Researcher: How does a binder grip a patch where small hydrophobic side chains lie among charged ones, covering the former without leaving the latter short of partners? The site is on a bacterial DUF503 domain-containing protein, and the binder is a nanobody, numbered sequentially along its chain.

The target is: MFIYCLEIHLALPCFSLKEKRGIVKSITGRARNRFNVSCAEVARQDNPRVAVLGFVTISPDKGLARTALERVEDWIYEEWPDVEITGEDISLV

The starting nanobody is: QVQLVESGGGLVQAGGSLRLSCAASGSISGMVMMGWYRQAPGKQRELVAAIMKRGTTNYADSVKGRFTISRDNAKNTVYLQMNSLKPGDTAVYYCNLITLVNREFQEYWGQGTQVTVSS

In silico complex, binder last:
């Protein structure tokens, strides 16, 4: 059993915390429906310009777990063109 | 250590133009975005315009079509071209920089430059 975590750092096109919550909830909600992941905003909830999101998945196969998280990252890049991925880390838990 | 220095503020008549500059001194590591905020007396500081590392720009509705943010990557300098200025644009304008270093976002502020628009 392998547990992988993606920590992703985003720059957001938001002027308020209300706008940020909308984007973050859209990303995390749609990610849960599209991928086999659990996810949340894990830091910097007080800043509307940035977000730190965490995604985790469980798999019997390291390669499949890692690839699933890489697909989440690619999907964010493609679906939110006004959001910039500023950093990412995929690690075994 | 990063230091932000604003310039280009001043007194201008309504309908006029100003160009603000913000130069980052020192080495910038992990630049994420730069932007301009403003604060009028008795009001909260508000975001006016931002430019991300990859060049995406964002503007407050109150300045869209009048203000343009741009960046000179070689000089680590951001500019705010302010056209068709109104008395309501009177404020102290602050430069802002966000970086990501060691998985932590860091935020830097300039000391501000006064813009006064007379009618």
């Amino acid at each position: 059993m392998f547990i992988y975590c993606l920590e992703i750092h985003l720059a957001l096109p938001c002027f308020s915390l209300k706008e940020k919550r909308g984007i973050v909830k859209s990303i995390t909600g749609r990610a849960r429906n599209r991928f086999n992941v659990s996810c949340a905003e894990v830091a910097r909830q007080d800043n509307p310009r940035v977000a730190v999101l965490g995604f985790v998945t469980i798999s019997p196969d390291k390669g499949l777990a890692r690839t699933a998280l890489e697909r989440v990252e690619d999907w964010i890049y493609e679906e939110w063109p006004d959001v910039e991925i500023t950093g990412e880390d995929i690690s075994l838990v | 250590q990063v230091q932000l220095v604003e310039s280009g503020g001043g007194l201008v008549q309504a309908g006029g133009s100003l160009r603000l500059s913000c130069a980052a001194s020192g080495s910038i590591s992990g630049m994420v975005m730069m932007g301009w905020y403003r604060q009028a007396p008795g009001k909260q500081r508000e975001l006016v315009a931002a430019i991300m590392k990859r060049g995406t720009t964002n503007y407050a509705d109150s300045v869209k079509g009048r203000f343009t943010i741009s960046r000179d990557n070689a000089k680590n300098t951001v500019y705010l071209q302010m056209n068709s200025l109104k008395p309501g644009d009177t404020a102290v304008y602050y430069c802002n920089l966000i970086t990501l270093v060691n998985r932590e976002f860091q935020e830097y502020w300039g000391q501000g430059t006064q813009v006064t628009v007379s009618s």

Modeller: All structures and outcomes here come from computation, not measurement. The site spans strands carrying the target's His9, Val50, Val52 and Thr86, and loops carrying Pro13, Phe15, Arg44 and Arg49. The nanobody meets it with all three CDRs and some framework. Each mutant is compared with the working design, the best so far.

Researcher: What does I98S do to complex formation?

Modeller: It is predicted to be strongly disfavoured. The binder's Ile98, in CDR3, rests against the target's Arg49 and Val50, whereas the mutant has no reliable placement. Serine is probably too small and polar to cover that surface.

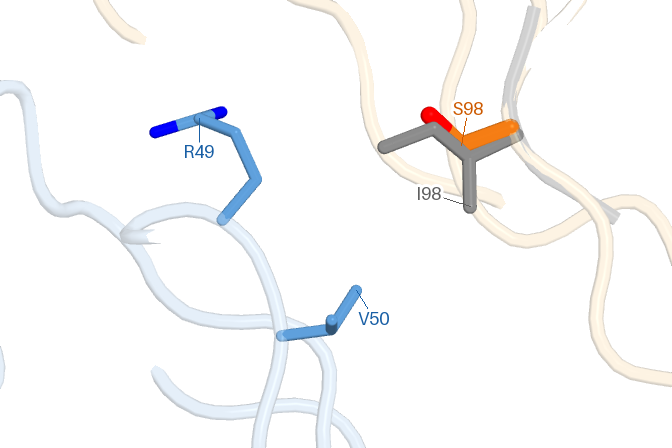
I98S laid onto the earlier pose near Arg49 and Val50, with the old side chain gray, the new one orange and target residues blue. Dashes in these pictures mark polar contacts in a single prediction; the discussion ignores those that don't recur across predictions.

Researcher: Does N58S/Y59S weaken or strengthen binding?

Modeller: It strengthens predicted binding, and this becomes the working design. In CDR2, Asn58 lies against the target's Pro13 and Phe15, while Ser58 keeps only Phe15. Position 59 grazes Phe15 either way. These contacts don't explain the gain, and neither swap can take sole credit.

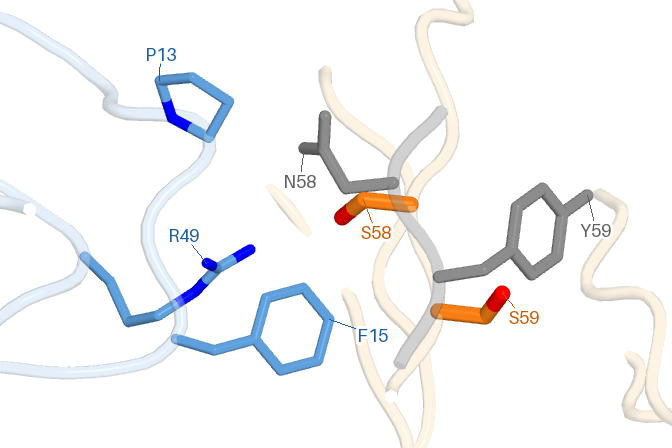
N58S/Y59S beside the target's Pro13, Phe15 and Arg49.

Researcher: What is the expected outcome of A50G/M52K/T56D/S59L?

Modeller: Probably much diminished binding, with no convincing complex. Of these CDR2 residues, Met52 is the most engaged, touching the target's Ala11, Leu12, Pro13 and Glu84. Lysine may suit that largely nonpolar patch poorly despite the nearby acid, but the other swaps could contribute.

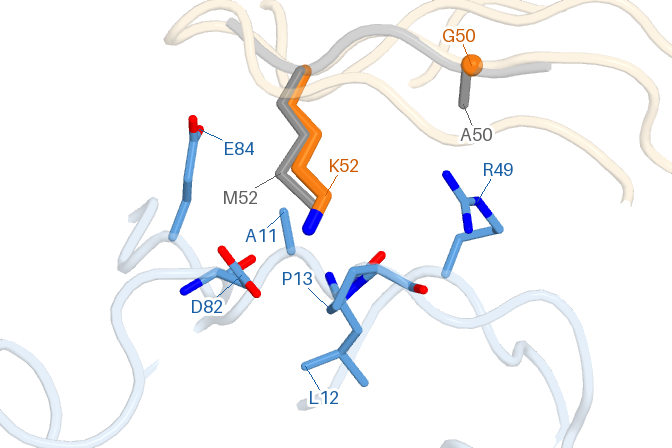
M52K and A50G laid onto the earlier pose, near the target's Ala11, Pro13, Arg49 and Glu84.

Researcher: My colleague thinks S29E binds more poorly than the working design. Is that true?

Modeller: No, predicted binding is comparable, and the swap is not kept. Neither side chain at this CDR1 position makes lasting contact. Elsewhere, the binder's Arg54 trades a backbone hydrogen bond to the target's Glu84 for a salt bridge.

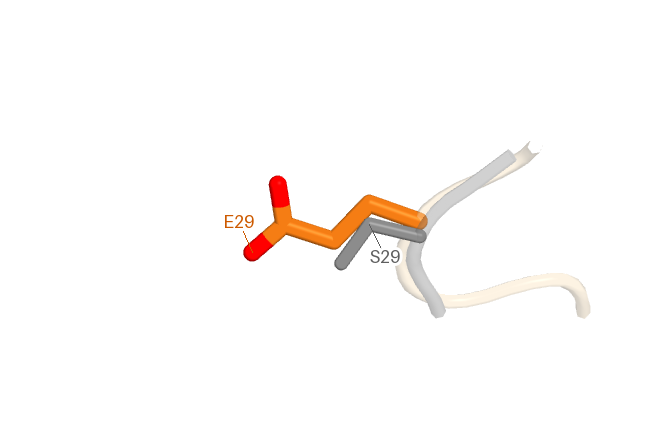
S29E, with no target residue close enough to draw.

Researcher: Is the effect of I98V/R103S on affinity positive, negative or null?

Modeller: Strongly negative in the prediction, with no dependable binding mode. Valine shortens the side chain covering the target's Arg49 and Val50. In CDR3, Arg103 forms a salt bridge with the target's Glu7, leans on Asp89 and makes a backbone hydrogen bond to His9. Either swap could be responsible.

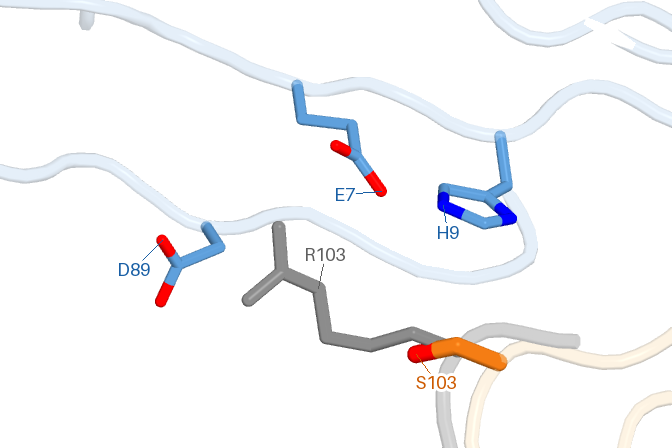
R103S beside the target's Glu7, His9 and Asp89.

Researcher: If the binder carried R103T, would binding get stronger?

Modeller: No, it is expected to weaken sharply, leaving the placement uncertain. This isolates Arg103. Threonine retains a backbone that could bond to the target's His9, so the likely loss is the long, positive side chain reaching Glu7 and Asp89. Serine lacks that too.

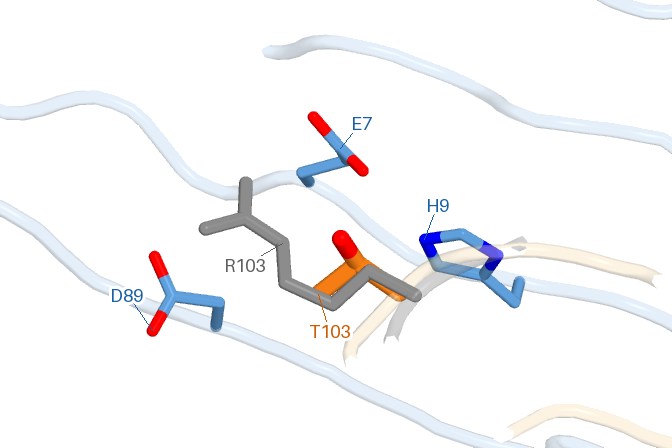
R103T with the target's Glu7, His9 and Asp89.

Researcher: How does A50G/G55I affect complex formation?

Modeller: It is predicted to be disfavoured. The binder's Ala50 skims the target's Arg49, Gly50 skims Arg49 and Phe15, and position 55 has no stable contact either way. The binder's Met52 loses touch with Glu84. Moving glycines changes backbone freedom, so CDR2 may be subtly reshaped.

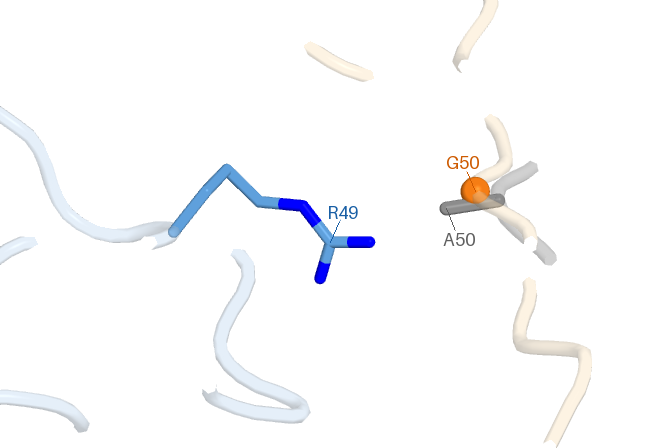
A50G near the target's Arg49.

Researcher: Does K53R/S59G/L100Y/F105E strengthen or weaken binding?

Modeller: It greatly weakens modelled binding, and no clear complex emerges. The CDR2 swaps alter marginal contacts. In CDR3, however, Leu100 covers the target's His9 and Thr86, and Phe105 nestles among His9, Arg44, Val50 and Val52. A carboxylate against those valines is a plausible cause, though not an isolated one.

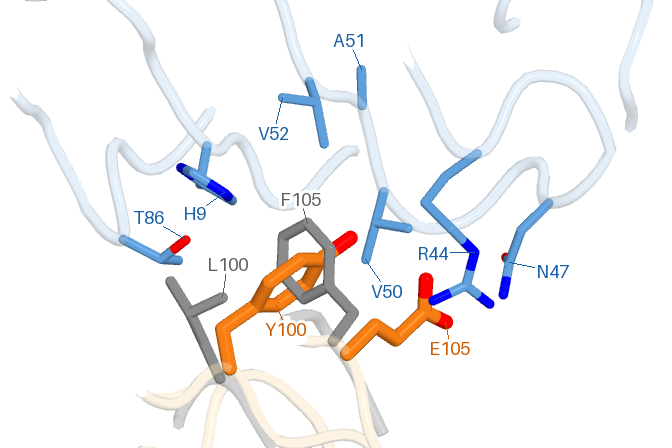
F105E and L100Y laid onto the earlier pose, near the target's His9, Arg44, Val50, Val52 and Thr86.

Researcher: What should we expect from M52Y?

Modeller: Probably far poorer binding, without a trustworthy pose. Flexible methionine can follow the surface formed by the target's Ala11, Leu12, Pro13 and Glu84. Tyrosine may be too broad and rigid. With the lysine mutant, this suggests a preference for a side chain both pliable and nonpolar.

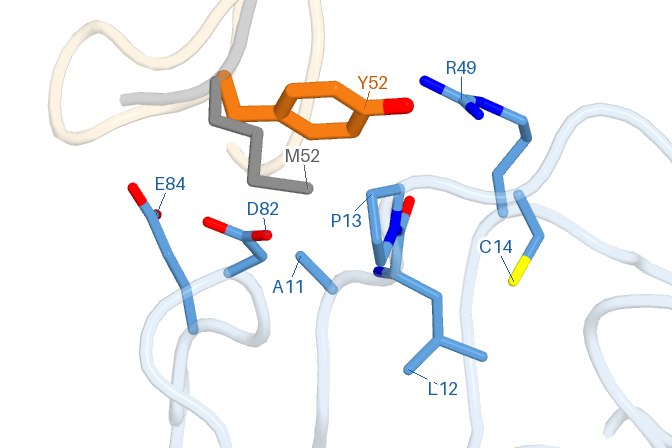
M52Y laid onto the earlier pose, near the target's Ala11, Leu12, Pro13 and Glu84.

Researcher: Would my colleague be right that S58M binds less well?

Modeller: No, it is predicted to bind more strongly, and becomes the working design. Ser58 touches only the target's Phe15, while Met58 also reaches Pro13, plausibly a good match for those nonpolar rings. The binder's framework Tyr37 also gains packing and a hydrogen bond with Arg49, though its Met33 leaves Ala11.

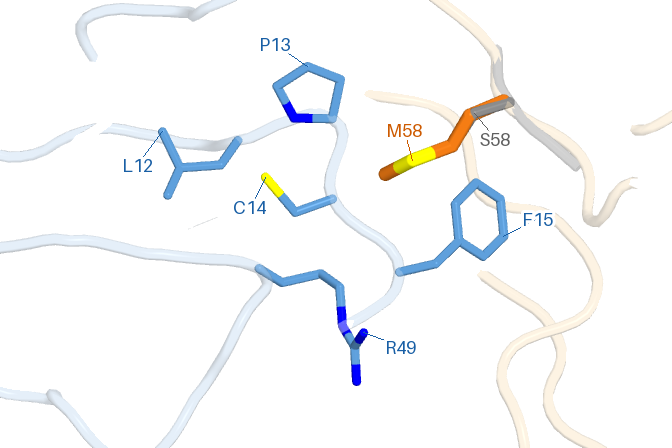
S58M beside the target's Pro13 and Phe15.

Researcher: Which way does S29F/M33L/M52F/K53R move affinity?

Modeller: The computed effect is strongly negative, and the binder finds no settled position. Ser29 and Lys53 contribute little contact, while Met33, in CDR1, lies on the target's Arg49. Phe52 puts another ring where methionine fits against Ala11, Leu12 and Pro13. That echoes the tyrosine result, although the swaps cannot be separated.

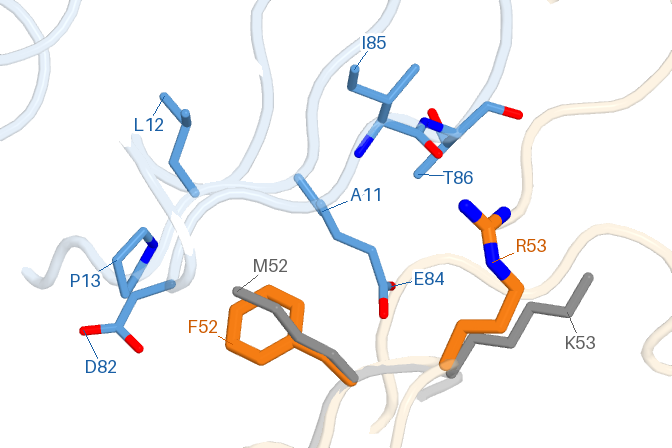
M52F and K53R laid onto the earlier pose, near the target's Ala11, Pro13 and Glu84.

Researcher: Would I98Q/E107T make binding stronger?

Modeller: No, it should weaken greatly, with no credible complex predicted. Glu107, in CDR3, only brushes the target's Arg44 and Asn47. Gln98 puts a polar amide where isoleucine covers Arg49 and Val50. Serine, valine and glutamine all appear in much poorer mutants, hinting that both bulk and hydrophobicity matter, though only serine is tested alone.

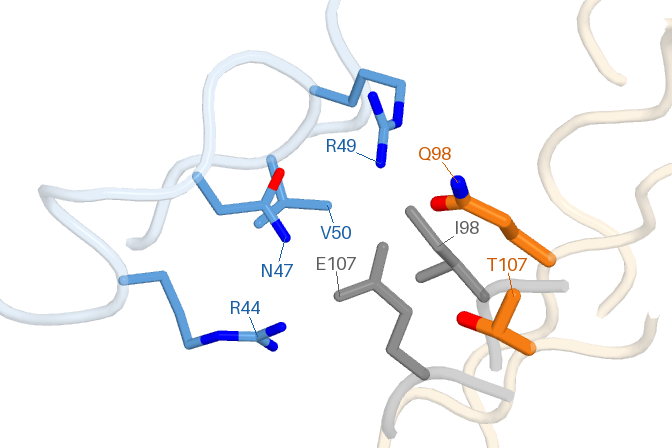
I98Q/E107T near the target's Arg44, Asn47, Arg49 and Val50.

Researcher: With Met58 in the binder, what does S29E do to complex formation?

Modeller: It is predicted to leave it essentially unaffected, so the working design stands. Position 29 again stays clear of the target, which presumably leaves the added charge without a partner.

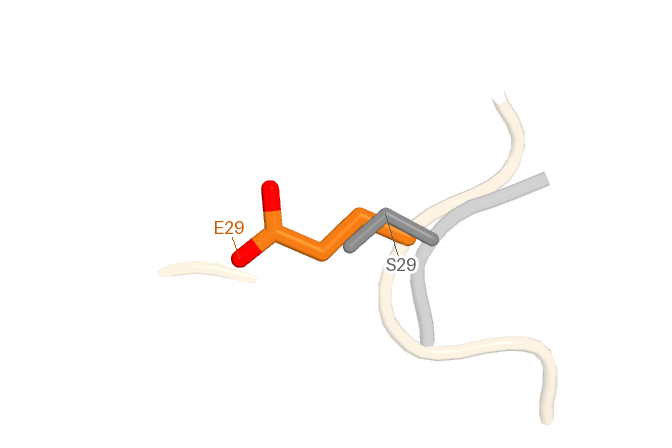
S29E in the Met58 design, with no target residue near enough to show.

Researcher: Does M33I/R54D/L100I/E107Y weaken binding or strengthen it?

Modeller: It weakens predicted binding severely. The binder shifts to a different pose: Ile33 meets the target's Ile3 and Ile58, Tyr107 meets Val93, and Asp54 and Ile100 make only glancing contacts. In the working design, the binder's Arg54 lies against the target's Glu84, so aspartate might be repelled there, but the new pose obscures individual effects.

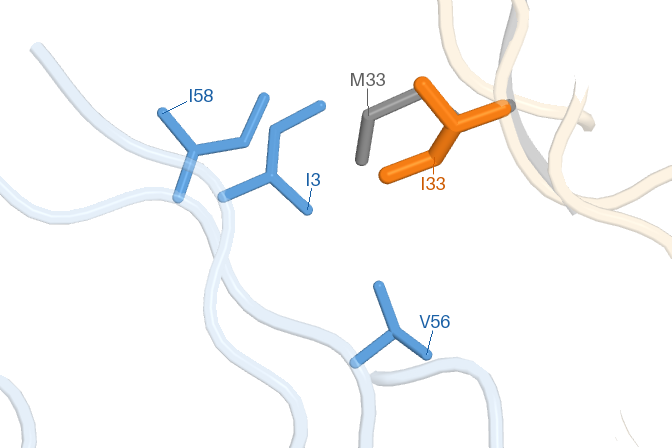
M33I with the old binder laid onto the new pose, near the target's Ile3, Val56 and Ile58.

Researcher: What is the likely outcome of M33Y/R54K/F105Y/E107R?

Modeller: Probably much weaker binding, with no well-defined complex. The swaps alter the binder's contacts with the target's Arg49 and Glu84, add a hydroxyl to the ring beside Val50 and Val52, and put a positive charge near Arg44. Crowding or repulsion could each contribute.

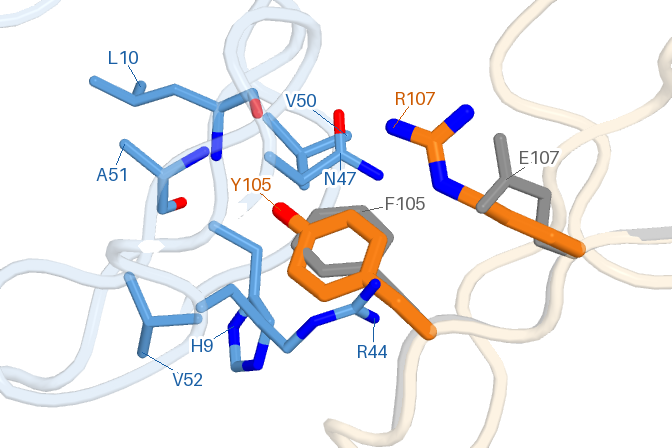
F105Y and E107R laid onto the earlier pose, near the target's Arg44, Asn47, Val50 and Val52.

Researcher: My colleague expects M31F/M33S/M58S/T99L to bind more poorly. What is your opinion?

Modeller: It is predicted to bind more strongly, and becomes the working design. Where Met33 lies against the target's Arg49, Ser33 hydrogen bonds to it. The binder's Asn96 also gains a hydrogen bond to Arg49, its Glu107 a salt bridge to Arg44, and its Lys53 a backbone hydrogen bond to Glu84. Positions 31 and 99 stay out of steady contact, and Ser58 gives up Pro13. The new polar bonds may outweigh that loss, but no swap is isolated.

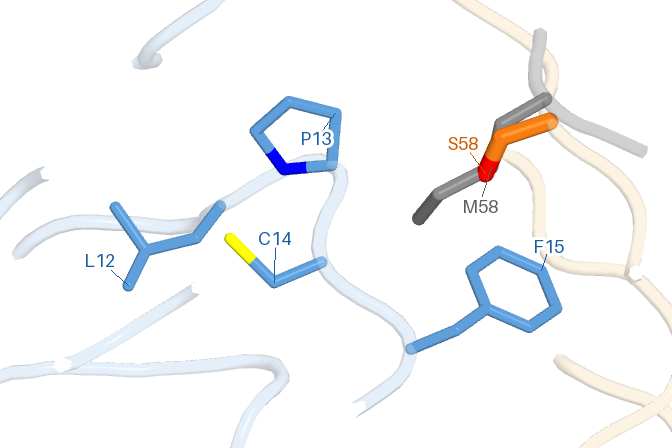
M58S beside the target's Pro13 and Phe15.

Researcher: Is V32Y/L100V/E104L/F105Y positive, negative or null for affinity?

Modeller: Strongly negative as modelled, with no secure placement. The binder's Val32 and Leu100 both rest on the target's Thr86, and one grows while the other shrinks. Glu104 merely grazes His9. Tyr105 again brings a hydroxyl toward Val50 and Val52, but always in company, so its role is uncertain.

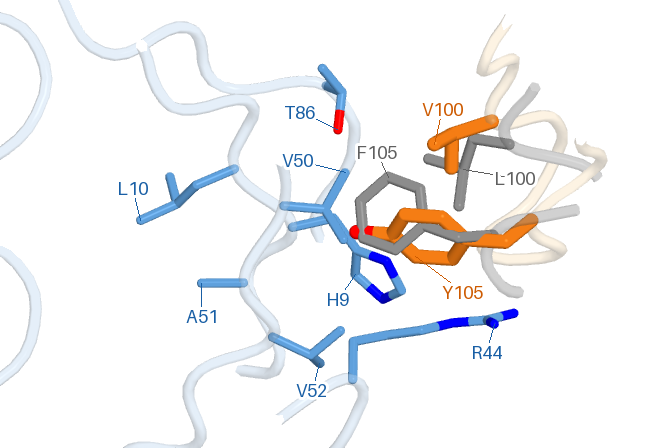
F105Y and L100V near the target's His9, Val50, Val52 and Thr86.

Researcher: If the binder carried S33V/S59Y, would it bind more tightly?

Modeller: No, predicted binding weakens. Val33 touches the target's Arg49 but cannot replace serine's hydrogen bond, while position 59 still just brushes Phe15. The binder's Ile98 loses Arg49, and its Glu107 loses its bonds to Arg44 and Asn47. This fits a preference for a polar partner at 33, though Tyr59 may share the blame.

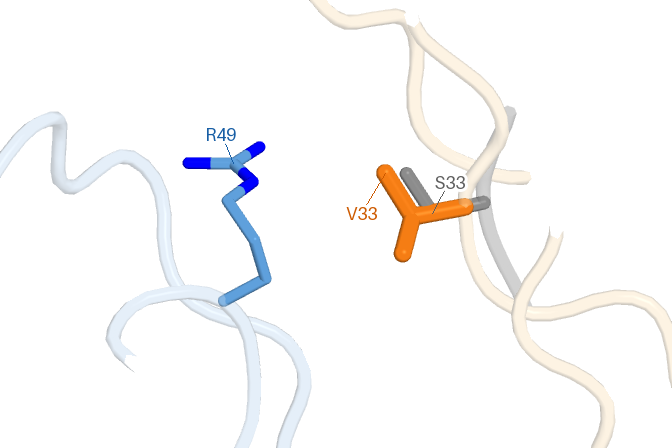
S33V beside the target's Arg49.

Researcher: What is the forecast for complex formation with G35P?

Modeller: It is predicted to be strongly disfavoured. Position 35, at the end of CDR1, hardly meets the target's Arg49 either way, yet the binder's Ser33 and Tyr37 lose their hydrogen bonds to it, and Tyr37 its packing. Proline restricts the backbone and lacks an amide hydrogen, so it probably distorts the strand supporting them.

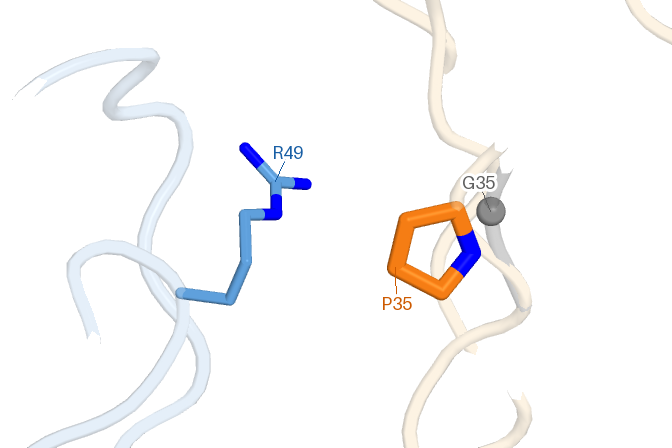
G35P near the target's Arg49.

Researcher: Which design is best overall?

Modeller: The one carrying M31F/M33S/N58S/Y59S/T99L relative to the start. It is predicted to bind far better, with a confidently modelled interface.

Its sequence is: QVQLVESGGGLVQAGGSLRLSCAASGSISGFVSMGWYRQAPGKQRELVAAIMKRGTTSSADSVKGRFTISRDNAKNTVYLQMNSLKPGDTAVYYCNLILLVNREFQEYWGQGTQVTVSS

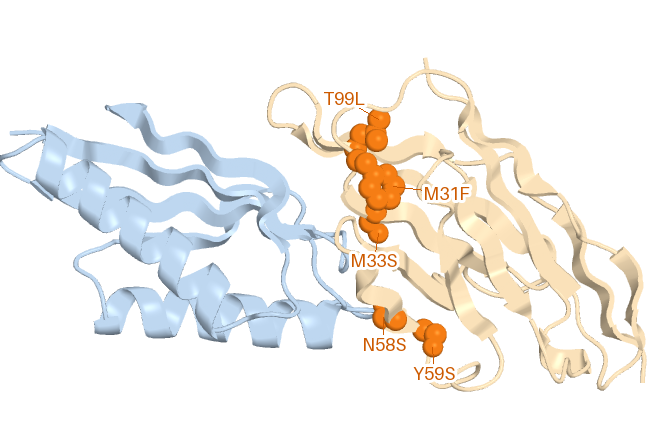
The final complex, with the target pale blue, the binder pale orange and side chains that differ from the start as orange spheres.

Researcher: What does this target want from a binder?

Modeller: The predictions favour surrounding the target's Arg49 with hydrogen-bonding side chains, here Ser33, Tyr37 and Asn96, while Ile98 covers it and Val50. They favour a long, positive Arg103 facing Glu7 and Asp89, and a flexible, nonpolar Met52 against Ala11 and Leu12. Support is less direct for Phe105 beside the target's valines, Val32 and Leu100 on Thr86, Arg54 at Glu84, and an acidic Glu107 facing Arg44. The target's Phe15 is covered by the binder's Leu47, Ala60 and position 58, where serine and methionine each feature in an improved design.

The predictions argue against a small polar residue at binder position 98, a ring at 52, a short neutral side chain at 103, and proline at 35, within the strand that supports the partners of the target's Arg49.